# Shaping an antibody against a Telmatospirillum ACT domain

Let's begin with an arginine. It sits on a helix of our target, an ACT domain-containing protein from Telmatospirillum, and both chains of the starting antibody Fv reach for it.

Here is the target: MNAALPPTLTTHLVSVVADADPGLLARLSGVLARLEILPLQIYSRLHQDAERRGGQADDNSAHLEIDLYLSAASAGNKDRLVALLRAMVGVESVATSA

And here is the starting Fv: VH: QVQLVQSGAEVKKPGSSVKVSCKASGGSISRDIISWVRQAPGQGLEWMGWILLLFSFTNYAQKFQGRVIITADESSNTAYMELNSLKSEDTAVYYCAKDLNLRDSSGIYHNPRALDIWGQGTMVTVSS VL: DIVLTQTPLSLPVSLGDQASISCRSSQSLVGALGNTYLHWYLQKPGQSPKLLIYKASNRASGVPDRFSGSGSGTDFTLKISRVEAEDLGVYFCSQGYKNYRPTFGAGTKLELK

A model of the two together, with the target as the first chain:
């Protein structure tokens, strides 16, 4: 359950899809620290592949989805954050809101 | 359109080092990943490592770990690759290449590690 | 590391022929969102490699529609519907699976009979 965001603040969402790698959240926190970004909220969810490939035995059936909610004050760092996340081993995609 | 221009050919002795530059024009590459790929005469392509110019964040192929140093100067829009302890088998053309920046119609960045823009290559000859 | 095996290593053709080049990966290149991280390059004689196809089937900017890529999982094919002289050179497949270490196939030389 996500906490409601303050209605008077513009927020920016950065979403990451990545491997279910135990160390990924630690590496992501390191990127935030390097950029001196303190997100308003961080949500991390482990997903199982909902559509298995014919009863497949592929070890890649799970992935991690991470949502970062950033204040408007962090907007100048958003492009740098995206660049660092896109360079991170195990990260498949990065999505941003307006 | 970004263009990558590399430094000129070099002839080196075994045991020495070489540093190849890769300067971008036509746009900033500060938030881009630049890969270094080499090709020995008559052979295929071999990835050596990459750098994100922002904060000089690097990743090296295991084969080159300890011998390769990839750096960047963000203010001059230039990446560098230095290869140390050269051997005759390091004779190759060295390329820099920029990752494709792909954003789909839904606004999602996909990072496929496809190399869309390549420098002209730098021949490094190591002769004893 | 992910191994890419290309066949054939040499493909003699006549101009106007259809050509087909195969790339096989040692593991699946399909990500969590269904994207496939397999790419094709052409290196013409004396030139740098150029991106032709990314994500298995998407033509890069300026690539003629006679080039098509297909495949998913571990088996991939590049087809050229009518070979022209400018298509001669060496074709490489490569993978960029989830920002792990990229690798290249050994190449397929497309040459005149």
């Amino acid at each position: 359950m996500n906490a409601a965001l303050p209605p008077t603040l513009t927020t920016h969402l950065v979403s990451v899809v990545a491997d279910a790698d135990p160390g990924l959240l630690a590496r992501l926190s390191g990127v935030l620290a390097r950029l001196e970004i303190l997100p308003l909220q961080i949500y991390s969810r482990l997903h199982q592949d909902a559509e298995r490939r014919g009863g497949q035995a592929d070890d890649n059936s799970a992935h991690l989805e991470i949502d970062l909610y950033l204040s408007a004050a962090s907007a100048g760092n958003k492009d740098r954050l995206v660049a660092l996340l896109r360079a991170m081993v195990g990260v498949e995609s990065v999505a941003t809101s307006a | 359109q970004v263009q990558l221009v590399q430094s000129g050919a070099e002839v080196k002795k075994p045991g020495s080092s070489v540093k190849v530059s890769c300067k971008a024009s036509g746009g900033s590459i500060s938030r881009d990943i630049i890969s270094w790929v080499r090709q020995a005469p008559g052979q295929g392509l071999e990835w050596m490592g990459w750098i994100l110019l922002l904060f000089s964040f690097t990743n090296y192929a295991q084969k080159f770990q300890g011998r390769v140093i990839i750096t960047a100067d963000e203010s001059s829009n230039t990446a560098y690759m230095e290869l140390n302890s050269l051997k005759s088998e390091d004779t190759a053309v060295y390329y820099c290449a920029k990752d494709l920046n792909l954003r789909d119609s839904s606004g999602i960045y996909h990072n496929p590690r496809a190399l869309d823009i390549w420098g002209q290559g730098t021949m490094v000859t190591v002769s004893s | 590391d992910i191994v890419l095996t290309q066949t054939p290593l040499s493909l003699p053709v006549s101009l106007g022929d259809q050509a087909s080049i195969s790339c096989r990966s040692s593991q699946s290149l399909v990500g969590a969102l269904g994207n496939t991280y397999l790419h094709w390059y052409l290196q013409k004689p004396g030139q740098s490699p150029k991106l032709l196809i990314y994500k298995a089937s998407n033509r890069a900017s300026g690539v003629p529609d006679r080039f098509s890529g297909s495949g998913s999982g571990t088996d991939f094919t590049l087809k050229i519907s009518r070979v022209e002289a400018e298509d001669l050179g060496v074709y490489f497949c490569s993978q960029g699976y989830k920002n792990y270490r990229p690798t290249f196939g050994a190449g397929t030389k497309l040459e005149l009979k």

Every structure and binding change we discuss is computed, with nothing measured. H: and L: mark the antibody's heavy and light chains, while target residues, like our arginine R86, take no prefix. Numbering runs sequentially along each chain. A script chooses the mutations, and each candidate is built on and compared with the baseline, our best design so far.

## 1. H:I33Y + L:G31L + L:K98N + L:N99Y

It seems, from the prediction, that this variant binds far less strongly than the baseline. It cannot be placed reliably, so we can only ask what is at risk. In CDR-L3, L:K98 forms a salt bridge with D19, and L:N99 hydrogen-bonds to the backbone of R86, M88 and V91. Asparagine lacks lysine's charge, and tyrosine may not fit that backbone niche. The larger residues beside A87 and E92 could also be responsible.

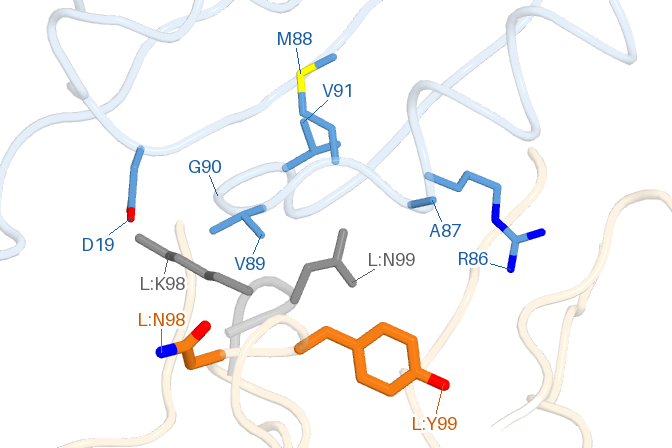
L:N99Y and L:K98N are overlaid on the earlier pose near D19 and R86 through V91, with old side chains gray, new ones orange and target residues blue. Throughout, dashed lines are the polar contacts of just the one model drawn; only those that persist from model to model count as bonds in the text.

## 2. L:V30D

The L:V30D variant is predicted to bind about equally well. The valine in CDR-L1 only grazes R53. You might expect aspartate to pair with that arginine, but no lasting contact forms, and we keep the baseline.

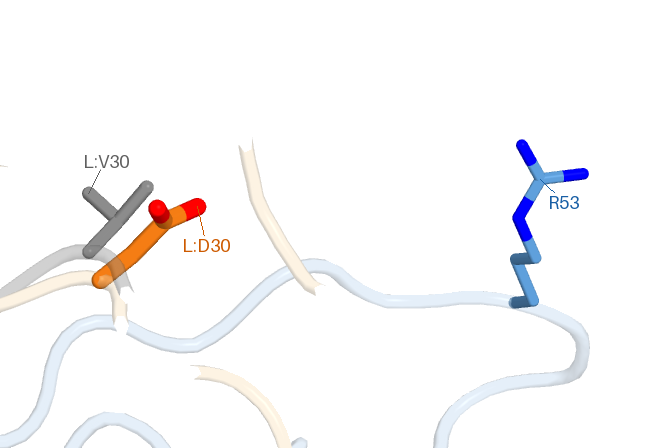
L:V30D is shown with the target's R53.

## 3. H:L52V + H:L54Y + H:Y109R + L:L33F

Here we note far weaker predicted binding, again without a trustworthy structure. In the baseline, the CDR-H2 leucines cover R80, A83, L84 and A87, and L:L33 touches V17. H:Y109 lies against V82 and R86, so an arginine there could bring like charges together. That is plausible, but we cannot single out one mutation.

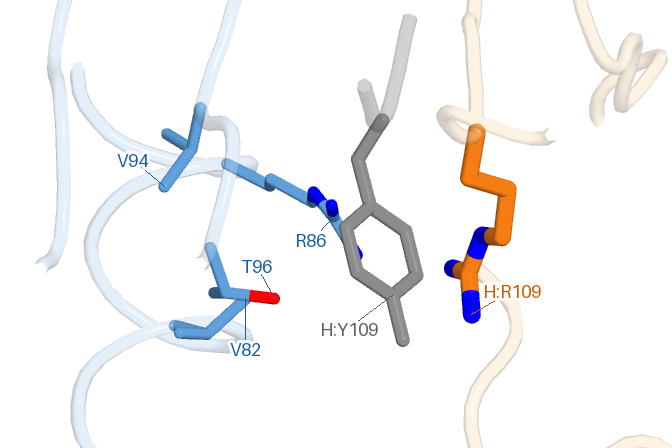
H:Y109R is shown with V82, R86, V94 and T96.

## 4. H:I33V + H:L54F + H:I108Y + H:R113L

The sequence containing these mutations binds with roughly unchanged tightness in the model. H:F54 spreads from R80 onto A83 and L84, and H:Y108 reaches S93 as well as A95. Meanwhile, H:V33 eases away from A87, H:L52 loses A83 and A87, and position H:113 has no steady partner either way. Gains and losses may cancel, and the baseline stays.

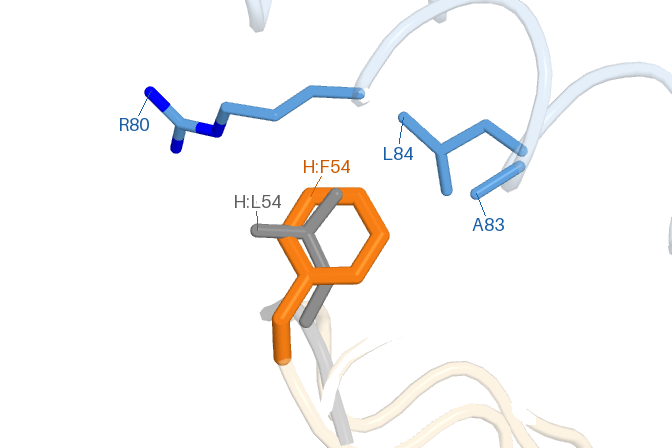
H:L54F is shown with R80, A83 and L84.

## 5. H:R31Y

It seems that H:R31Y binds more strongly than the baseline, as modelled. Look at the old arginine in CDR-H1: it touches A83, but holds its positive charge close to R80. Tyrosine rests against D79, R80 and A83. Removing the repulsion while laying a ring along the helix is the likely explanation. This becomes our baseline.

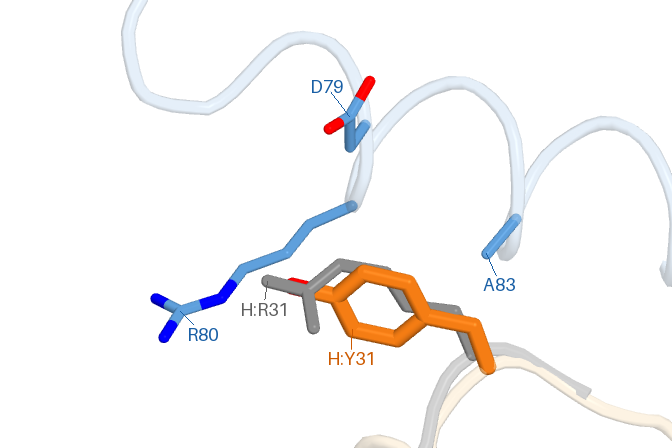
H:R31Y is shown with D79, R80 and A83.

## 6. H:L54Y + H:N59K + H:L100E + L:L33I

This variant is expected to bind far worse, and its position on the target is uncertain. Charges arrive at H:59 and H:100, which previously just brushed V89 and R86. Tyrosine replaces the leucine against R80 and L84, and isoleucine changes the branching beside V17. H:L54Y has now appeared in both this candidate and the third, but in company, so it remains only a suspect.

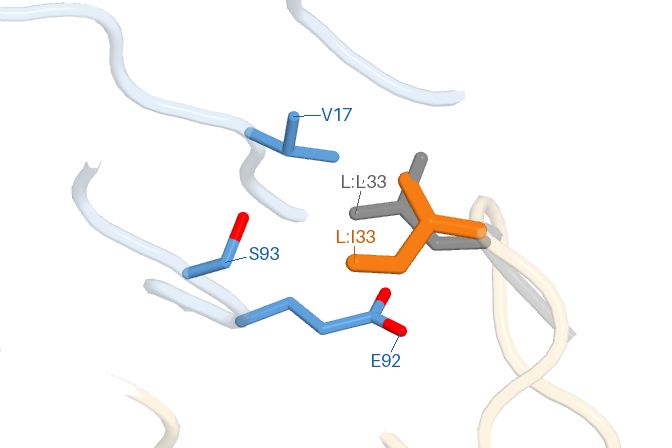
L:L33I is shown with V17, E92 and S93.

## 7. L:N35Y

For L:N35Y, we note about the same predicted affinity. The asparagine in CDR-L1 skims E92, and the tyrosine finds no consistent partner. A larger side chain apparently adds little here, so we leave it behind.

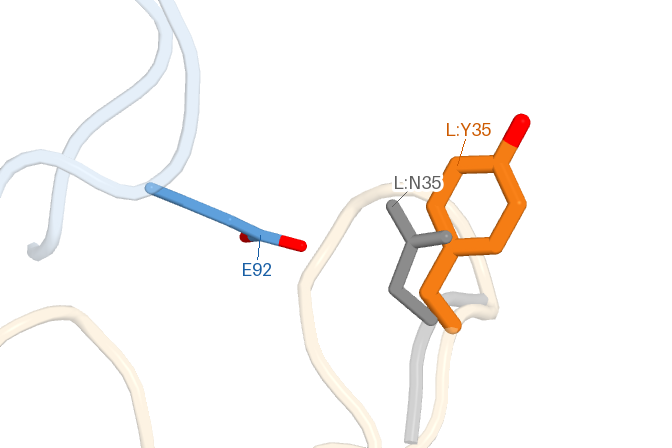
L:N35Y is shown with E92.

## 8. H:F55W

The sequence containing H:F55W has essentially unchanged computed affinity. Both rings sit against R34, L35 and L84, where two leucines and an arginine's stalk offer a greasy surface. H:R113 also gains a hydrogen bond to the R86 backbone, without evident benefit. Phenylalanine seems sufficient, and it stays.

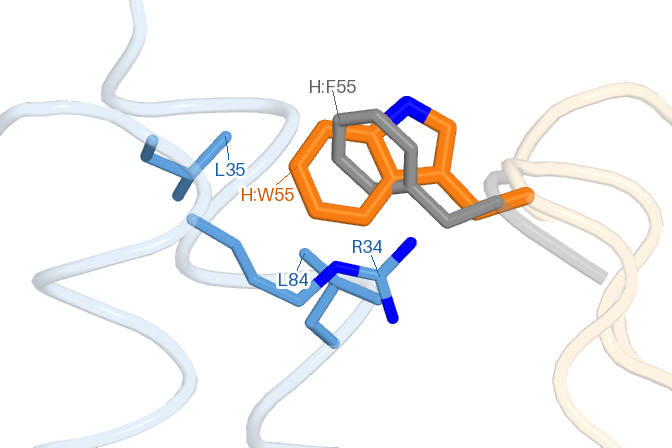
H:F55W is shown with R34, L35 and L84.

## 9. H:Y109F

It seems that H:Y109F is a match for the baseline in predicted strength. The CDR-H3 ring still meets V82 and R86, and its backbone still hydrogen-bonds to that of V94. The hydroxyl therefore looks dispensable, though we retain the tyrosine.

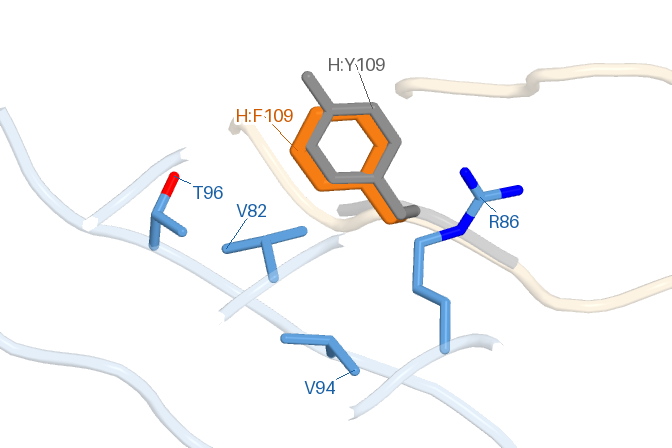
H:Y109F is shown with V82, R86, V94 and T96.

## 10. H:L54A + H:F55Y + H:N59E + H:I108R

This variant binds worse, according to the prediction. H:A54 gives up the leucine's contact with R80 and L84, and H:L52 loses A87. H:Y55 makes new hydrogen bonds with R34 and R80, while H:E59 and H:R108 meet the same partners as their predecessors. Perhaps the polar gains cannot repay the lost hydrophobic cover, but these mutations are not tested separately.

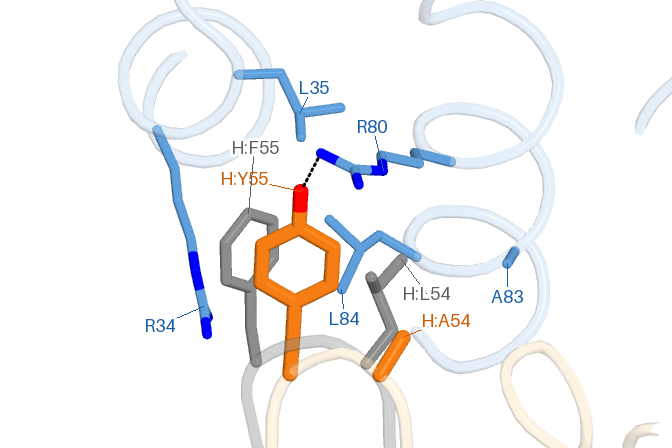
H:F55Y and H:L54A are shown with R34, L35, R80, A83 and L84.

## 11. H:L52G

With H:L52G, we note weaker predicted binding. Leucine fills the space over A83, L84 and A87, whereas glycine hardly reaches even A87. The neighbouring H:F57 trades A87 for R34, and L:L33 loses a backbone hydrogen bond to E92. Small alanines let a binder approach a helix closely, and this patch seems to need a substantial hydrophobic partner. We keep the leucine.

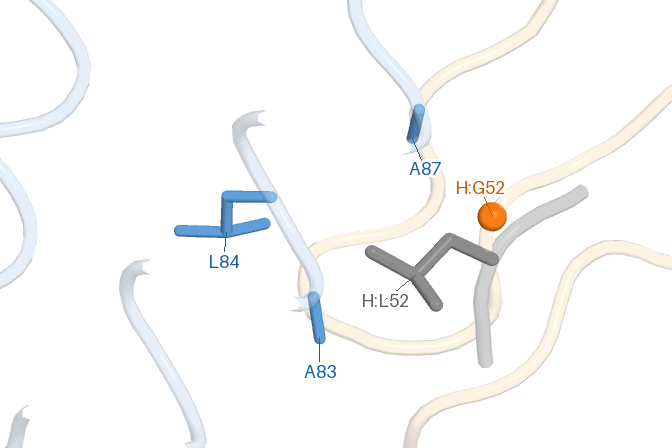
H:L52G is shown with A83, L84 and A87.

## 12. H:F57I

The sequence containing H:F57I binds more tightly in the model. Phenylalanine leans on A87, while isoleucine only lightly touches R34 and L84. H:R113 gains its hydrogen bond to the R86 backbone, but we saw that in candidate 8 without improvement. The contacts don't really explain this result, although a smaller residue might ease crowding in CDR-H2. We carry it forward.

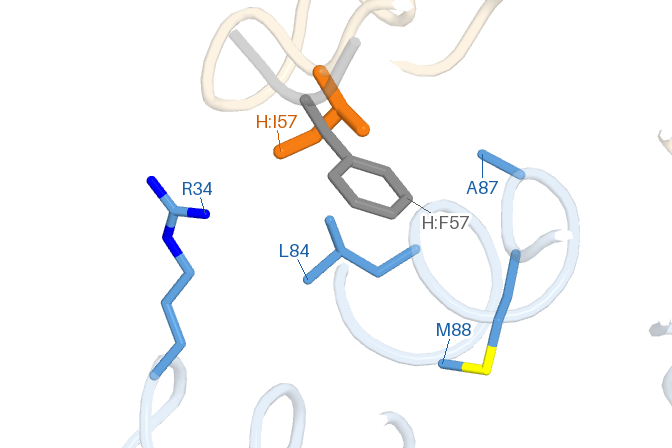
H:F57I is shown with R34, L84, A87 and M88.

## 13. H:I108T + H:N111V + L:A32S + L:Y100K

It seems that this variant outdoes the baseline in predicted binding strength. L:K100 replaces tyrosine's hydrogen bond to D19 with a salt bridge, giving up contact with V89 and G90. L:S32 adds a side-chain hydrogen bond to E92. H:V111 sheds asparagine's hydrogen bonds to R86 and V91, but stays against R86 and E92 and keeps its backbone pairing with E92. H:T108 still touches A95.

Elsewhere, backbone hydrogen bonds from H:G107 to T96 and from L:L33 to E92 disappear. Better partners for the acidic residues may outweigh these losses, but the credit belongs to the group, and all of it enters the baseline.

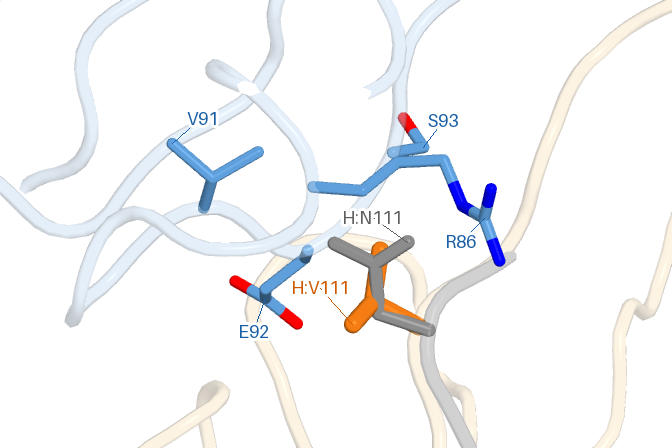
H:N111V is shown with R86, V91, E92 and S93.

## 14. L:Y37G

The L:Y37G variant is expected to bind worse. Tyrosine in CDR-L1 both lies against E92 and hydrogen-bonds to it, and glycine does neither. L:S32 also loses its side-chain bond to E92, and L:N99 its bond to V91. The backbone bonds of H:G107 and L:L33 return, but apparently cannot compensate. I read the tyrosine as a support for this polar network, and it stays.

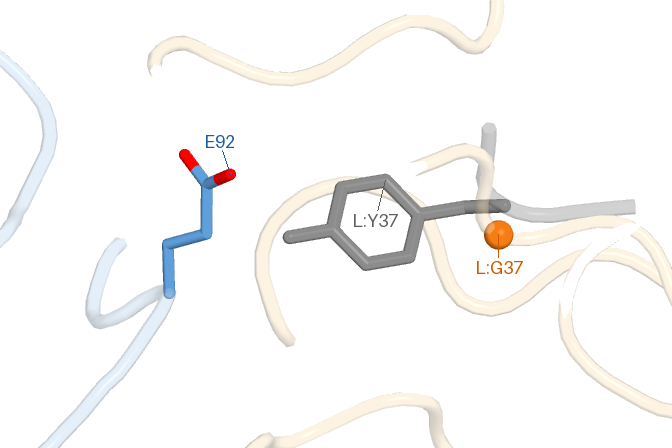
L:Y37G is shown with E92.

## 15. H:I57V

For H:I57V, we note much the same computed affinity. Valine loses the faint touch on R34 and keeps the one on L84. Either branched residue seems adequate, consistent with this position needing little bulk. Isoleucine remains.

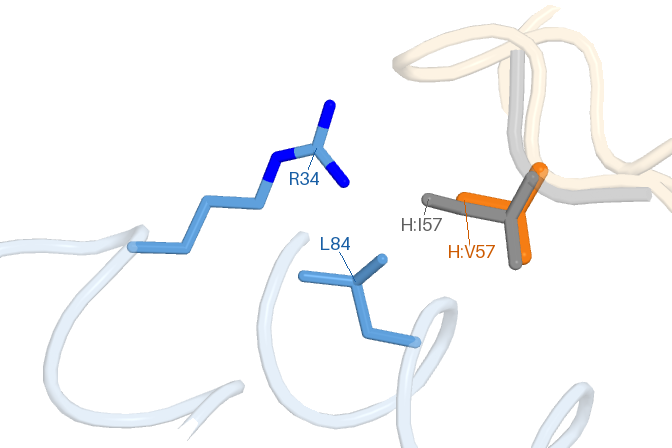
H:I57V is shown with R34 and L84.

## 16. H:T108V

The sequence containing H:T108V binds with about unchanged tightness, as predicted by the model. These similarly shaped side chains both rest on A95, in a target strand. Threonine's hydroxyl appears to contribute little, and the baseline holds.

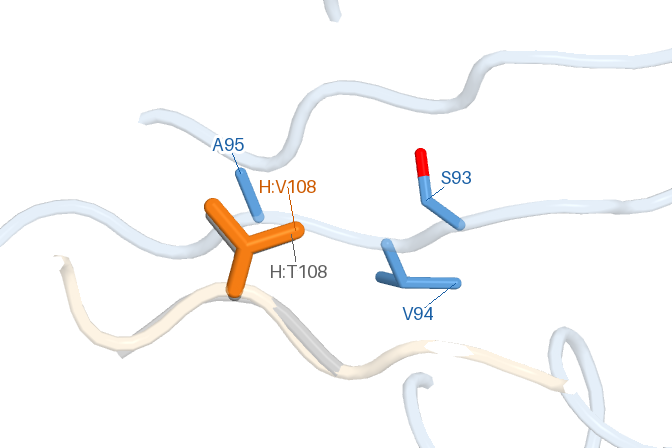
H:T108V is shown with S93, V94 and A95.

## 17. L:S32T

It seems that L:S32T binds about as strongly as the baseline in the calculation. Threonine preserves the H63 contact and the hydrogen bonds to E92, and additionally reaches V17. Either small hydroxyl-bearing residue appears to serve, and we keep serine.

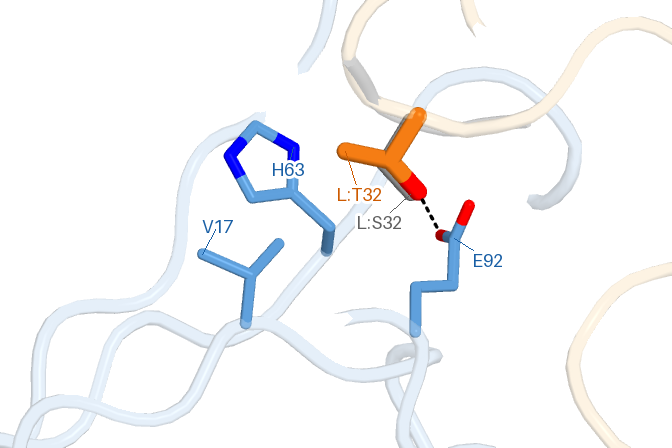
L:S32T is shown with V17, H63 and E92.

## 18. H:N101S

The H:N101S variant is predicted to bind about equally well. Asparagine in CDR-H3 hydrogen-bonds to R86, while the shorter serine scarcely reaches it. That bond may be worth little, perhaps because water can replace it. The baseline is unchanged.

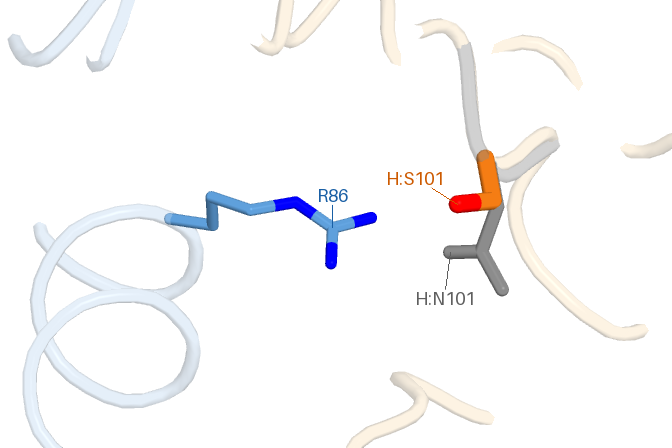
H:N101S is shown with R86.

## What this target asks of a binder

Our best design is candidate 13, carrying H:R31Y + H:F57I + H:I108T + H:N111V + L:A32S + L:Y100K. Its predicted binding is far better than the start's, and its interface is modelled with confidence.

Here is its sequence: VH: QVQLVQSGAEVKKPGSSVKVSCKASGGSISYDIISWVRQAPGQGLEWMGWILLLFSITNYAQKFQGRVIITADESSNTAYMELNSLKSEDTAVYYCAKDLNLRDSSGTYHVPRALDIWGQGTMVTVSS VL: DIVLTQTPLSLPVSLGDQASISCRSSQSLVGSLGNTYLHWYLQKPGQSPKLLIYKASNRASGVPDRFSGSGSGTDFTLKISRVEAEDLGVYFCSQGYKNKRPTFGAGTKLELK

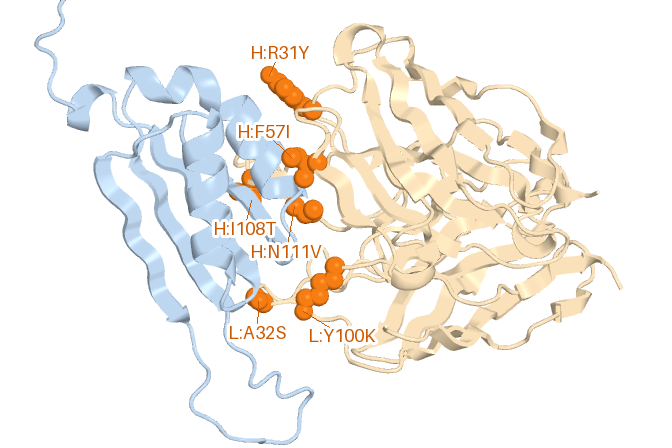
The final complex shows the target in pale blue, the binder in pale orange and side chains that differ from the start as orange spheres.

So what do the predictions favor? Over the helical face, they favor hydrophobic cover: leucine at H:52 on A83, L84 and A87, leucine or possibly phenylalanine at H:54, and an aromatic ring at H:55 against R34 and L35. Beside R80, tyrosine at H:31 beats arginine, and at H:57, a branched aliphatic residue beats phenylalanine.

Our opening arginine, R86, is met by a ring at H:109 and valine at H:111, whose backbones pair with V94 and E92. L:N99 bonds to its backbone, while the side-chain bond from H:N101 looks optional.

For the acidic residues, the favored design offers hydroxyls and positive charge: tyrosine at L:37 and serine or threonine at L:32 for E92, and lysines at L:98 and L:100 for D19. Of these, only L:Y37 is shown to matter by a mutation of its own.

Finally, the predictions argue against placing positive charge at H:31 beside R80, or stripping the side chains from H:52 and L:37. They also suggest caution in changing several well-seated residues at once, and give little reward for extra bulk where the surface is already covered.